Editing a nanobody against an FCP1 homology domain

The target was an FCP1 homology domain-containing protein from a marine sediment metagenome: MKPWIGVDLDGTLAEFHPVDDLNSLSFNPTGIGEPIQLMVDKVKCLLDRGDEVKIFTARVSEEWPERCGASKQDIREAIDNWLLKTFGRLLPVTCTKDSYCIELWDDIARSVVRNTGRIRG

The starting nanobody, numbered sequentially along its chain, was: QVQLQESGGGLVQAGGSLRLSCTASGRTSGILTMGWFRQAPGKEREFVATVFWSDGSTDYADSVKGRFTISRDNAKNTVYLQMNSLKPEDTAVYYCAALVRSPSNPFRSDVYWGQGTQVTVSS

Folding the sequences together gives this model.
Amino acid sequence: MKPWIGVDLDGTLAEFHPVDDLNSLSFNPTGIGEPIQLMVDKVKCLLDRGDEVKIFTARVSEEWPERCGASKQDIREAIDNWLLKTFGRLLPVTCTKDSYCIELWDDIARSVVRNTGRIRG
Amino acid sequence: QVQLQESGGGLVQAGGSLRLSCTASGRTSGILTMGWFRQAPGKEREFVATVFWSDGSTDYADSVKGRFTISRDNAKNTVYLQMNSLKPEDTAVYYCAALVRSPSNPFRSDVYWGQGTQVTVSS
Repeated sequence: MKPWIGVDLDGTLAEFHPVDDLNSLSFNPTGIGEPIQLMVDKVKCLLDRGDEVKIFTARVSEEWPERCGASKQDIREAIDNWLLKTFGRLLPVTCTKDSYCIELWDDIARSVVRNTGRIRG
Repeated sequence: QVQLQESGGGLVQAGGSLRLSCTASGRTSGILTMGWFRQAPGKEREFVATVFWSDGSTDYADSVKGRFTISRDNAKNTVYLQMNSLKPEDTAVYYCAALVRSPSNPFRSDVYWGQGTQVTVSS
């Protein structure tokens, strides 16, 4: 196993705009927003220097078949197609952190200072 | 294994048209999407157009919308790219791509690429 960097999809690599006047419970698990090119370019730089990058996304969690009727296969196909269009290649996809995850890129994350109890910045 | 064979490239004057074809052979039962990418000298390979195999829905790069049309023939495992109103900036090697469900793991996909076909648009 190689150390890997996890990069979130919605809100980090892809635009994510819940519309205020729409029912938020109508989230489309196969609809992925337009690429955020600045973040896409940063991830391409990681790939170019040989880093292992995984898409770290709740979209592949087990909750979606029960919540919305879209199959796990349909959701994975949508992600793979988006990656192929955006990056010209597939990347590994997971919703599970393991001991080889060394870094996370995520719009909802809070950074902490190791062993201190402090929240960074 | 899936093999992709492109054809239809060539030299054309600006404002002209070309039609590219790409036929998939081998293990084709799991095709999910087929599409086209292109790479101009000194540039990264970029998305051009794709078609979903199940329902025929399509997507296009902004730079080709209204000029290029992707279509499919599921019976022949073939995708077509009709390129109209060609410009010198469309000059590139055009690559066919197929996204195919893995036969050993239905939650994984594989990507297959053709060898590429040159399109040159002269002024």

Every structure and change in binding described here was predicted by computer, and none was measured in the lab.

The first candidate, T50L + S109Y, scored far below the starting design, its parent. S109 in CDR3 had hydrogen bonded to the target's D80 and rested against it, while T50 in CDR2 only grazed the target's N81 and K85. The new complex could not be modelled reliably. Tyrosine may have been too bulky for the serine's place, though either edit could have been responsible.

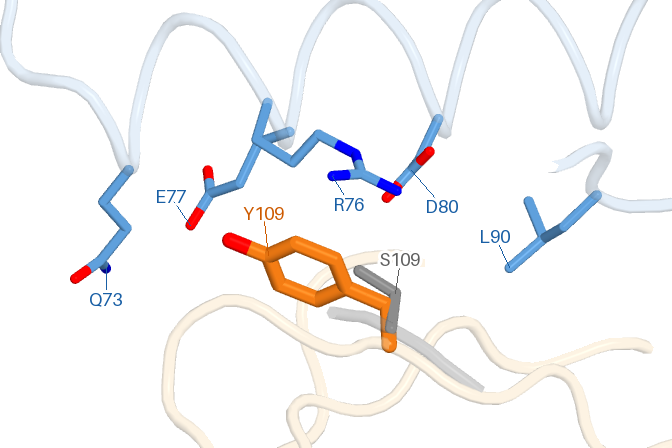
S109Y near the target's R76, E77 and D80, with the old side chain in gray, the new one in orange and target residues in blue. In every panel, a dashed line is a polar contact in that particular model; the discussion ignores those that don't recur across predictions.

With S102N + R108G, predicted binding was stronger, and this candidate became the parent. Neither CDR3 residue had been in steady contact with the target. N102 stayed that way, while G108 brushed the target's R76 and D80. Removing a positive charge near R76, or letting the loop bend more freely, may have helped, but the edits were not tested apart.

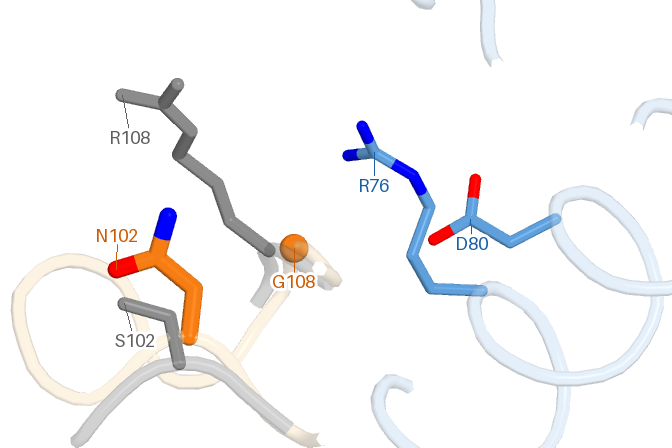
R108G and S102N, with the target's R76 and D80.

Predicted affinity fell sharply with T33W + L99F. In the parent, L99 in CDR3 lay against the target's D80, N81 and L90, and T33 in CDR1 lightly touched N81. Both edits put aromatic rings near that same asparagine, so crowding was plausible, but there was no trustworthy structure to check.

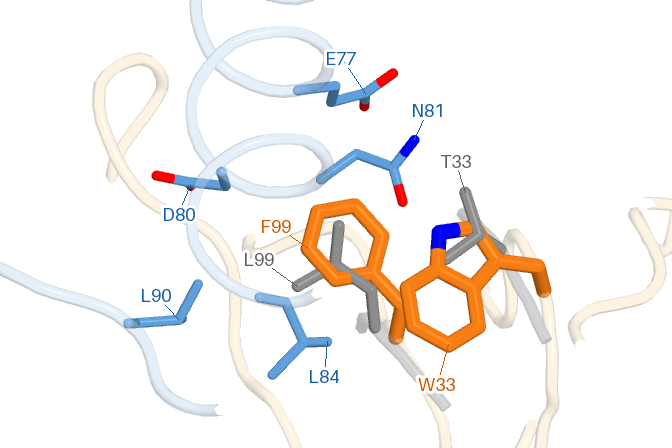
L99F and T33W beside the target's D80, N81 and L90.

T33D + S109N also scored far below the parent. Asparagine can donate a hydrogen bond, but its reach and shape differ from those of the serine that met the target's D80. Aspartate at binder position 33 added negative charge near an already acidic stretch of helix. Either could have mattered, and the nanobody's placement became uncertain.

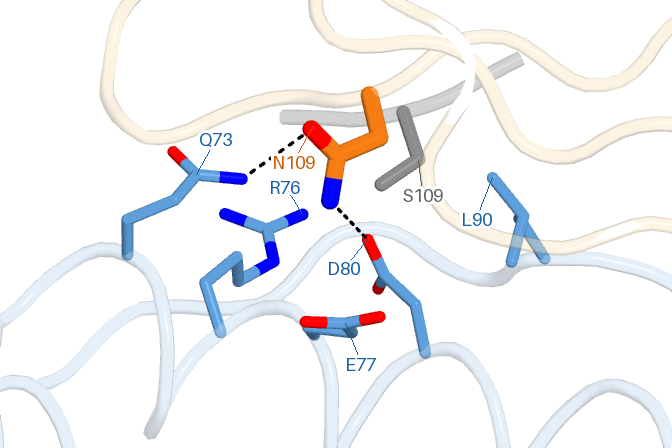
S109N near the target's R76, E77 and D80.

The single CDR3 edit R101H was expected to give a weaker binder. In this parent, R101 made only slight contact with the target's E77, and histidine made no lasting contact at all. Being shorter and mostly uncharged, it probably gave up a useful attraction to the glutamate.

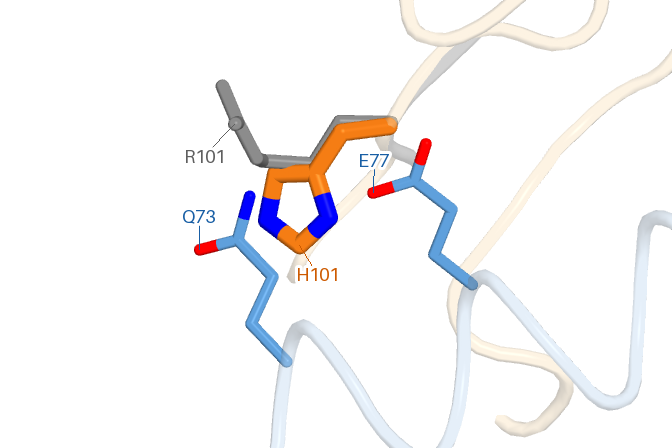
R101H with the target's Q73 and E77.

L99F on its own made the modelled interface deteriorate badly. Leucine's fit against the target's D80, N81 and L90 gave way to a complex with no dependable arrangement. This edit was therefore damaging even without T33W. Phenylalanine is also hydrophobic, which suggested that the site was particular about size or shape.

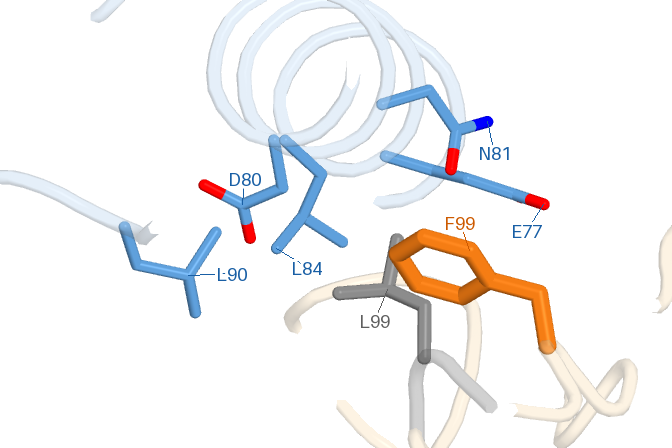
L99F among the target's D80, N81, L84 and L90.

For D59G + S109M, predicted binding was much weaker. D59 in CDR2 had formed a salt bridge with the target's K85, which glycine cannot do, and methionine lacks the hydroxyl that S109 offered the target's D80. The candidate found no convincing position on the target, and the two polar losses could not be weighed separately.

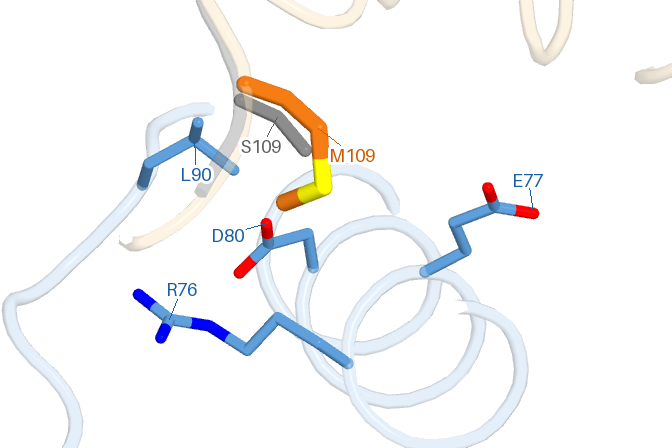
S109M laid onto the parent's pose, near the target's E77, D80 and L90.

L32R + D110M left predicted affinity about the same, and the parent was kept. Arginine at CDR1 position 32 leaned on the target's E77 as leucine had, without forming the salt bridge its charge might suggest. Methionine at CDR3 position 110 only skimmed the target's L90, like the aspartate before it. The binder's S109 gained a backbone hydrogen bond to the target's D80, with no clear overall benefit.

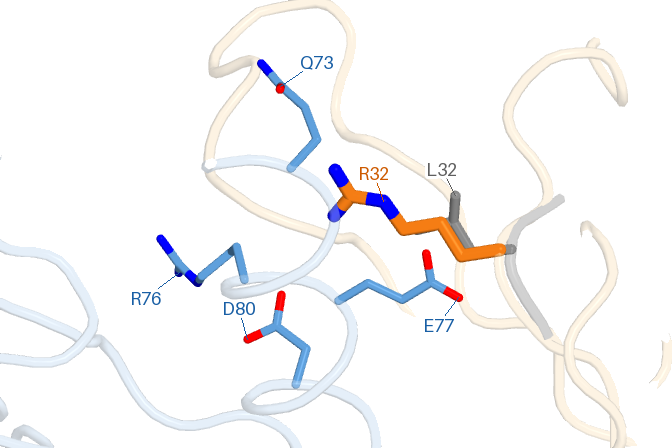
L32R near the target's Q73, E77 and D80.

The modelled interface deteriorated severely with T33I + F107Y. F107 in CDR3 had sat against the target's K72 and Q73, with a backbone hydrogen bond to its R76. Tyrosine added a hydroxyl to that ring, while isoleucine removed the binder's hydroxyl beside the target's N81. With no reliable model of the complex, the contacts could not show which mattered.

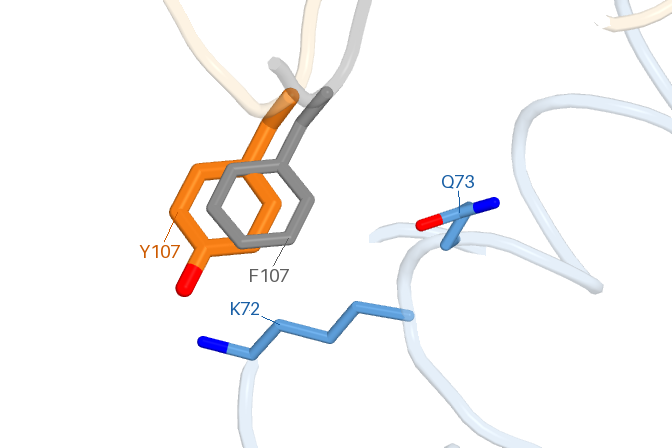
F107Y beside the target's K72 and Q73.

G108Y + S109R was expected to be a far weaker binder. It placed two large side chains where glycine had brushed the target's R76 and D80 and serine had hydrogen bonded to D80. Arginine can pair with aspartate, but no settled binding mode emerged. This part of CDR3 may have run too close to the helix to accommodate such bulk.

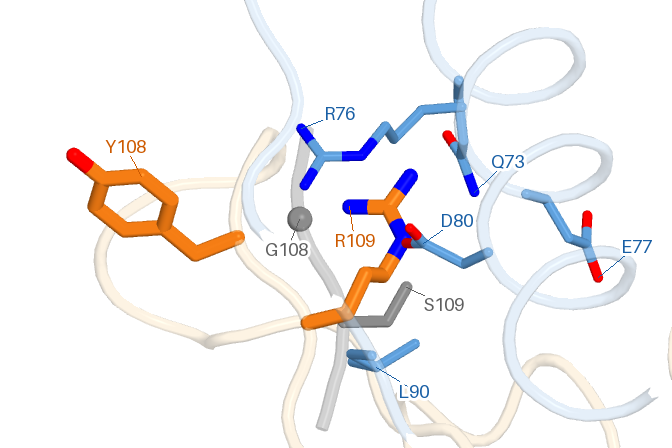
S109R and G108Y near the target's R76, E77 and D80.

F52L + F107Y scored above the parent and replaced it. In CDR2, leucine barely reached the target's N81, where phenylalanine had pressed against it. Y107 kept the ring's contact with the target's K72 and Q73, though the backbone hydrogen bond to R76 was absent. These contacts did not explain the gain. Tyrosine was evidently tolerated here, which cast suspicion on T33I in the earlier pairing.

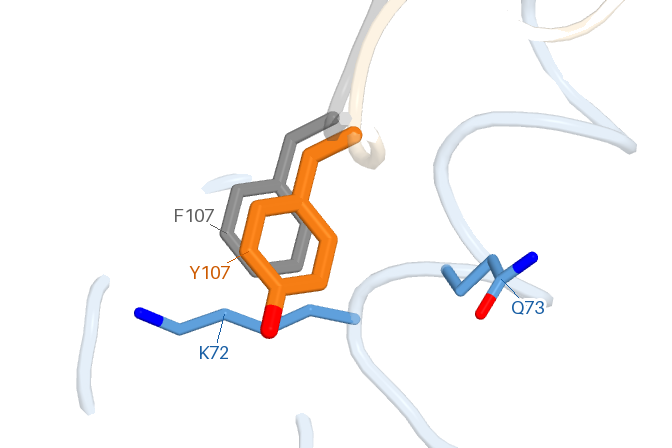
F107Y with the target's K72 and Q73.

Predicted affinity decreased steeply with L52F + S109A. The restored phenylalanine lay against the target's E77 and N81, but alanine lost the hydrogen bond to the target's D80 and only grazed D80 and L90. Since F52 had been workable in earlier parents, the missing hydroxyl was the likelier cause. Smallness alone did not seem sufficient at binder position 109.

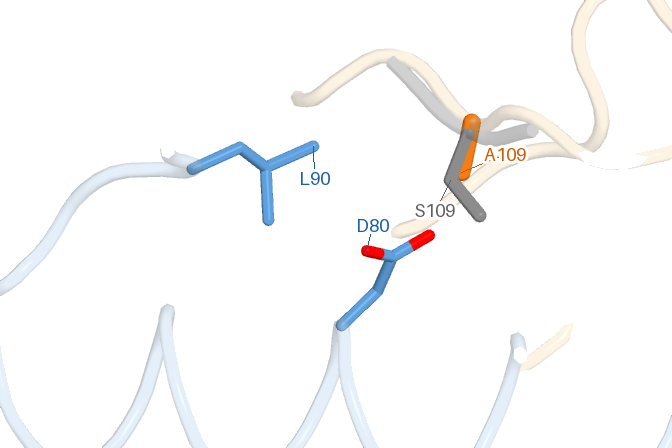
S109A beside the target's D80 and L90.

The modelled interface improved with L32I, which was carried into the new parent. Isoleucine rested on the target's E77 just as leucine had, and the differences appeared elsewhere. The binder's R101 regained a salt bridge with E77 that the starting design had shown, while its Y107 lost contact with the target's Q73. Branching closer to the backbone may have shifted the loops enough to favor that charge pair.

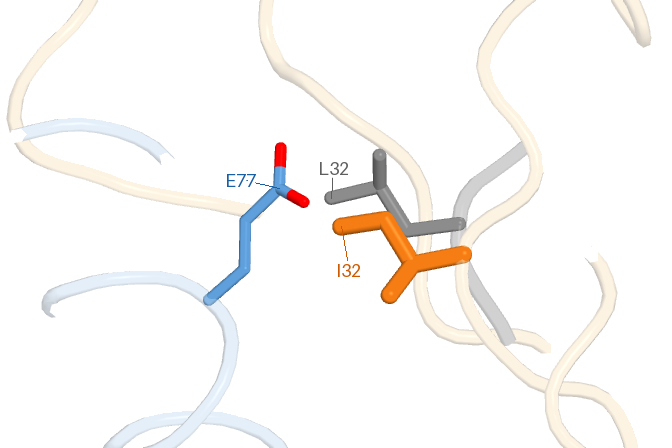
L32I next to the target's E77.

S109L + V111E scored far below this parent. Leucine touched the target's E77 and D80 and kept the backbone hydrogen bond to D80 that serine now made, but lost the side-chain one. V111 in CDR3 had nestled against the target's L84 and L90; glutamate left L84, met R89 and L90, and hydrogen bonded to the L90 backbone.

Elsewhere, the binder's F37 and R45 reached the target's G88, and its L99 reached the target's L84. The added contacts apparently could not make up for losing a hydroxyl and putting a charge on a hydrophobic patch.

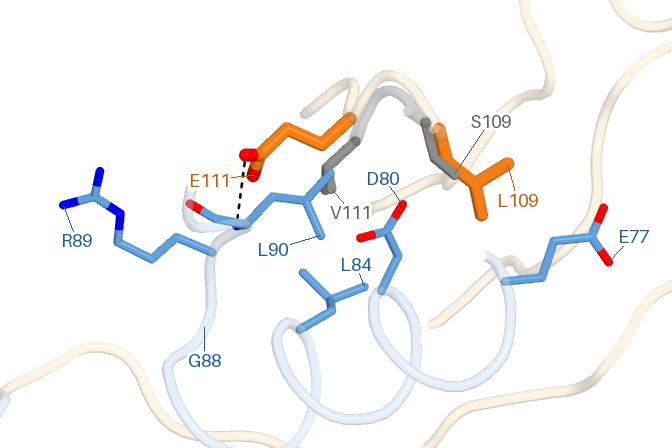
S109L and V111E with the target's D80, L84, R89 and L90.

Predicted binding was far weaker for R101D + Y107R, and the complex lost any well-defined arrangement. R101 had touched the target's Q73 and paired with its E77, a charge that aspartate would be expected to repel. Y107 by now made a backbone hydrogen bond to the target's R76, so arginine there brought two positive side chains close together. Either clash of charges could have contributed.

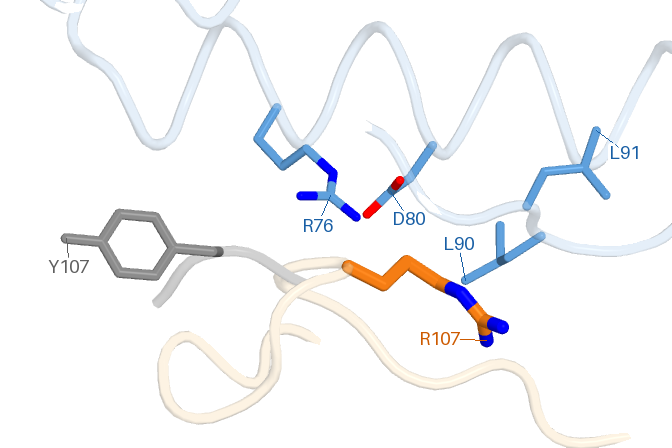
Y107R laid onto the parent's pose, near the target's R76, D80 and L90.

With D59Q + L99V, predicted affinity dropped heavily. Glutamine removed the charge that paired with the target's K85, and valine shortened the side chain lying against its D80, N81 and L90. The model could not place this candidate with confidence. If valine contributed, then binder position 99 disfavored a smaller residue as well as a larger one.

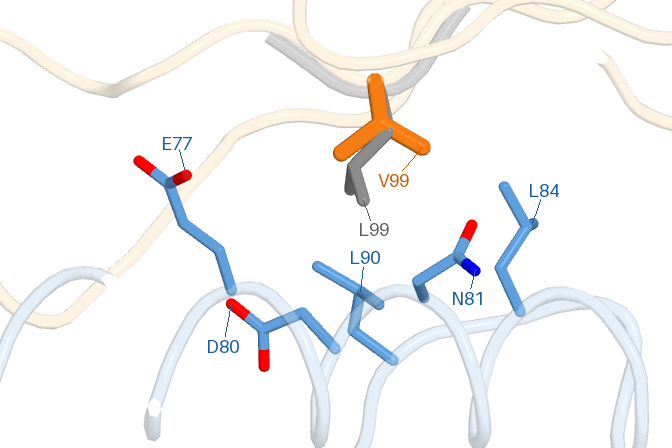
L99V laid onto the parent's pose, among the target's D80, N81 and L90.

D59Q + S109D was likewise expected to bind much more weakly, and gave no credible complex. Besides giving up the salt bridge to the target's K85, it replaced a hydrogen bond donor with a negative charge facing the target's D80. Repulsion between the aspartates was a reasonable explanation, though not one that this pair isolated.

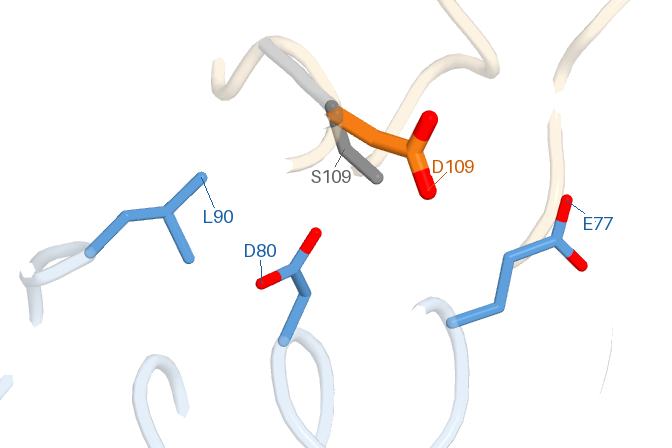
S109D laid onto the parent's pose, near the target's E77, D80 and L90.

I32L + L99R scored far below the parent, with the binding geometry unresolved. Leucine at binder position 32, against the target's E77, had served in earlier parents, so arginine was the stronger suspect. Despite the target's nearby D80, a long, charged side chain probably fitted poorly where L99 had met D80, N81 and L90.

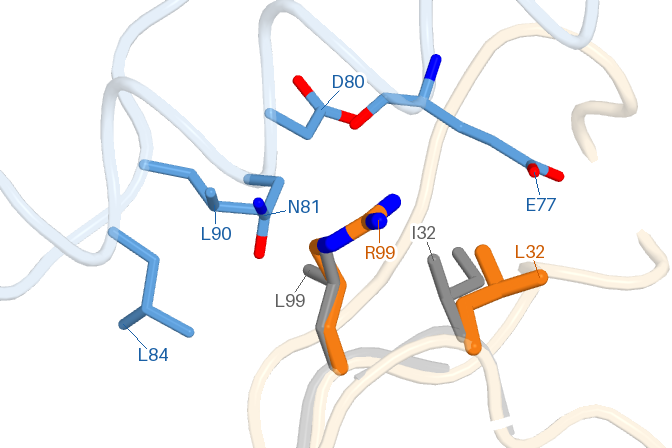
L99R and I32L laid onto the parent's pose, with the target's E77, D80, N81 and L90.

The best design was the L32I candidate, carrying L32I + F52L + S102N + F107Y + R108G relative to the start. It scored far above the starting nanobody, and its interface was predicted with confidence: QVQLQESGGGLVQAGGSLRLSCTASGRTSGIITMGWFRQAPGKEREFVATVLWSDGSTDYADSVKGRFTISRDNAKNTVYLQMNSLKPEDTAVYYCAALVRNPSNPYGSDVYWGQGTQVTVSS

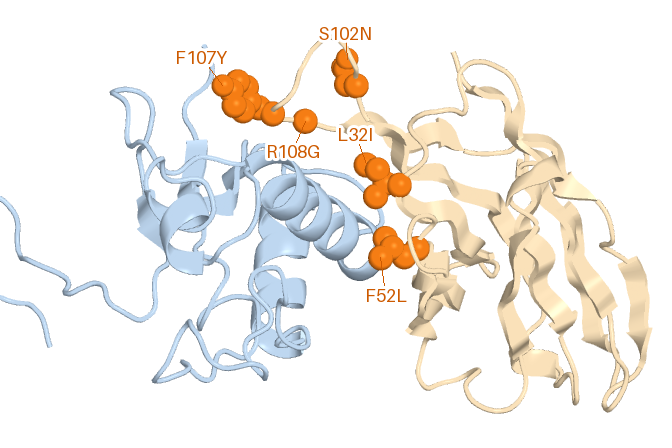
The whole final complex, with the target in pale blue, the binder in pale orange and side chains that differ from the start as orange spheres.

Against this target, the predictions favored polar partners along the helix running from Q73 to K85. On the binder, that meant a positive R101 for the target's E77, the small hydroxyl of S109 for D80, T33 hydrogen bonding to N81, and a negative D59 for K85. Every candidate that changed binder position 33, 59 or 109 scored far lower, although each carried a second edit. The binder's framework E44 added a salt bridge to the target's K44.

The favored hydrophobic contacts were the binder's L99 against the target's D80, N81 and L90, V111 against L84 and L90, and I32 against E77. The framework residues, never edited, set F37 and W113 on the target's L84 and F47 on its K85. An aromatic residue at binder position 107, with its backbone bonded to the target's R76, and glycine at 108 completed the preferred CDR3.

The predictions argued against a ring at binder position 99 and against losing the arginine at 101. With less certainty, they also disfavored any other replacement of L99, a charge at 111, bulk at 108, and changes to T33, D59 or S109. The gains came from edits around those positions that left the central contacts in place.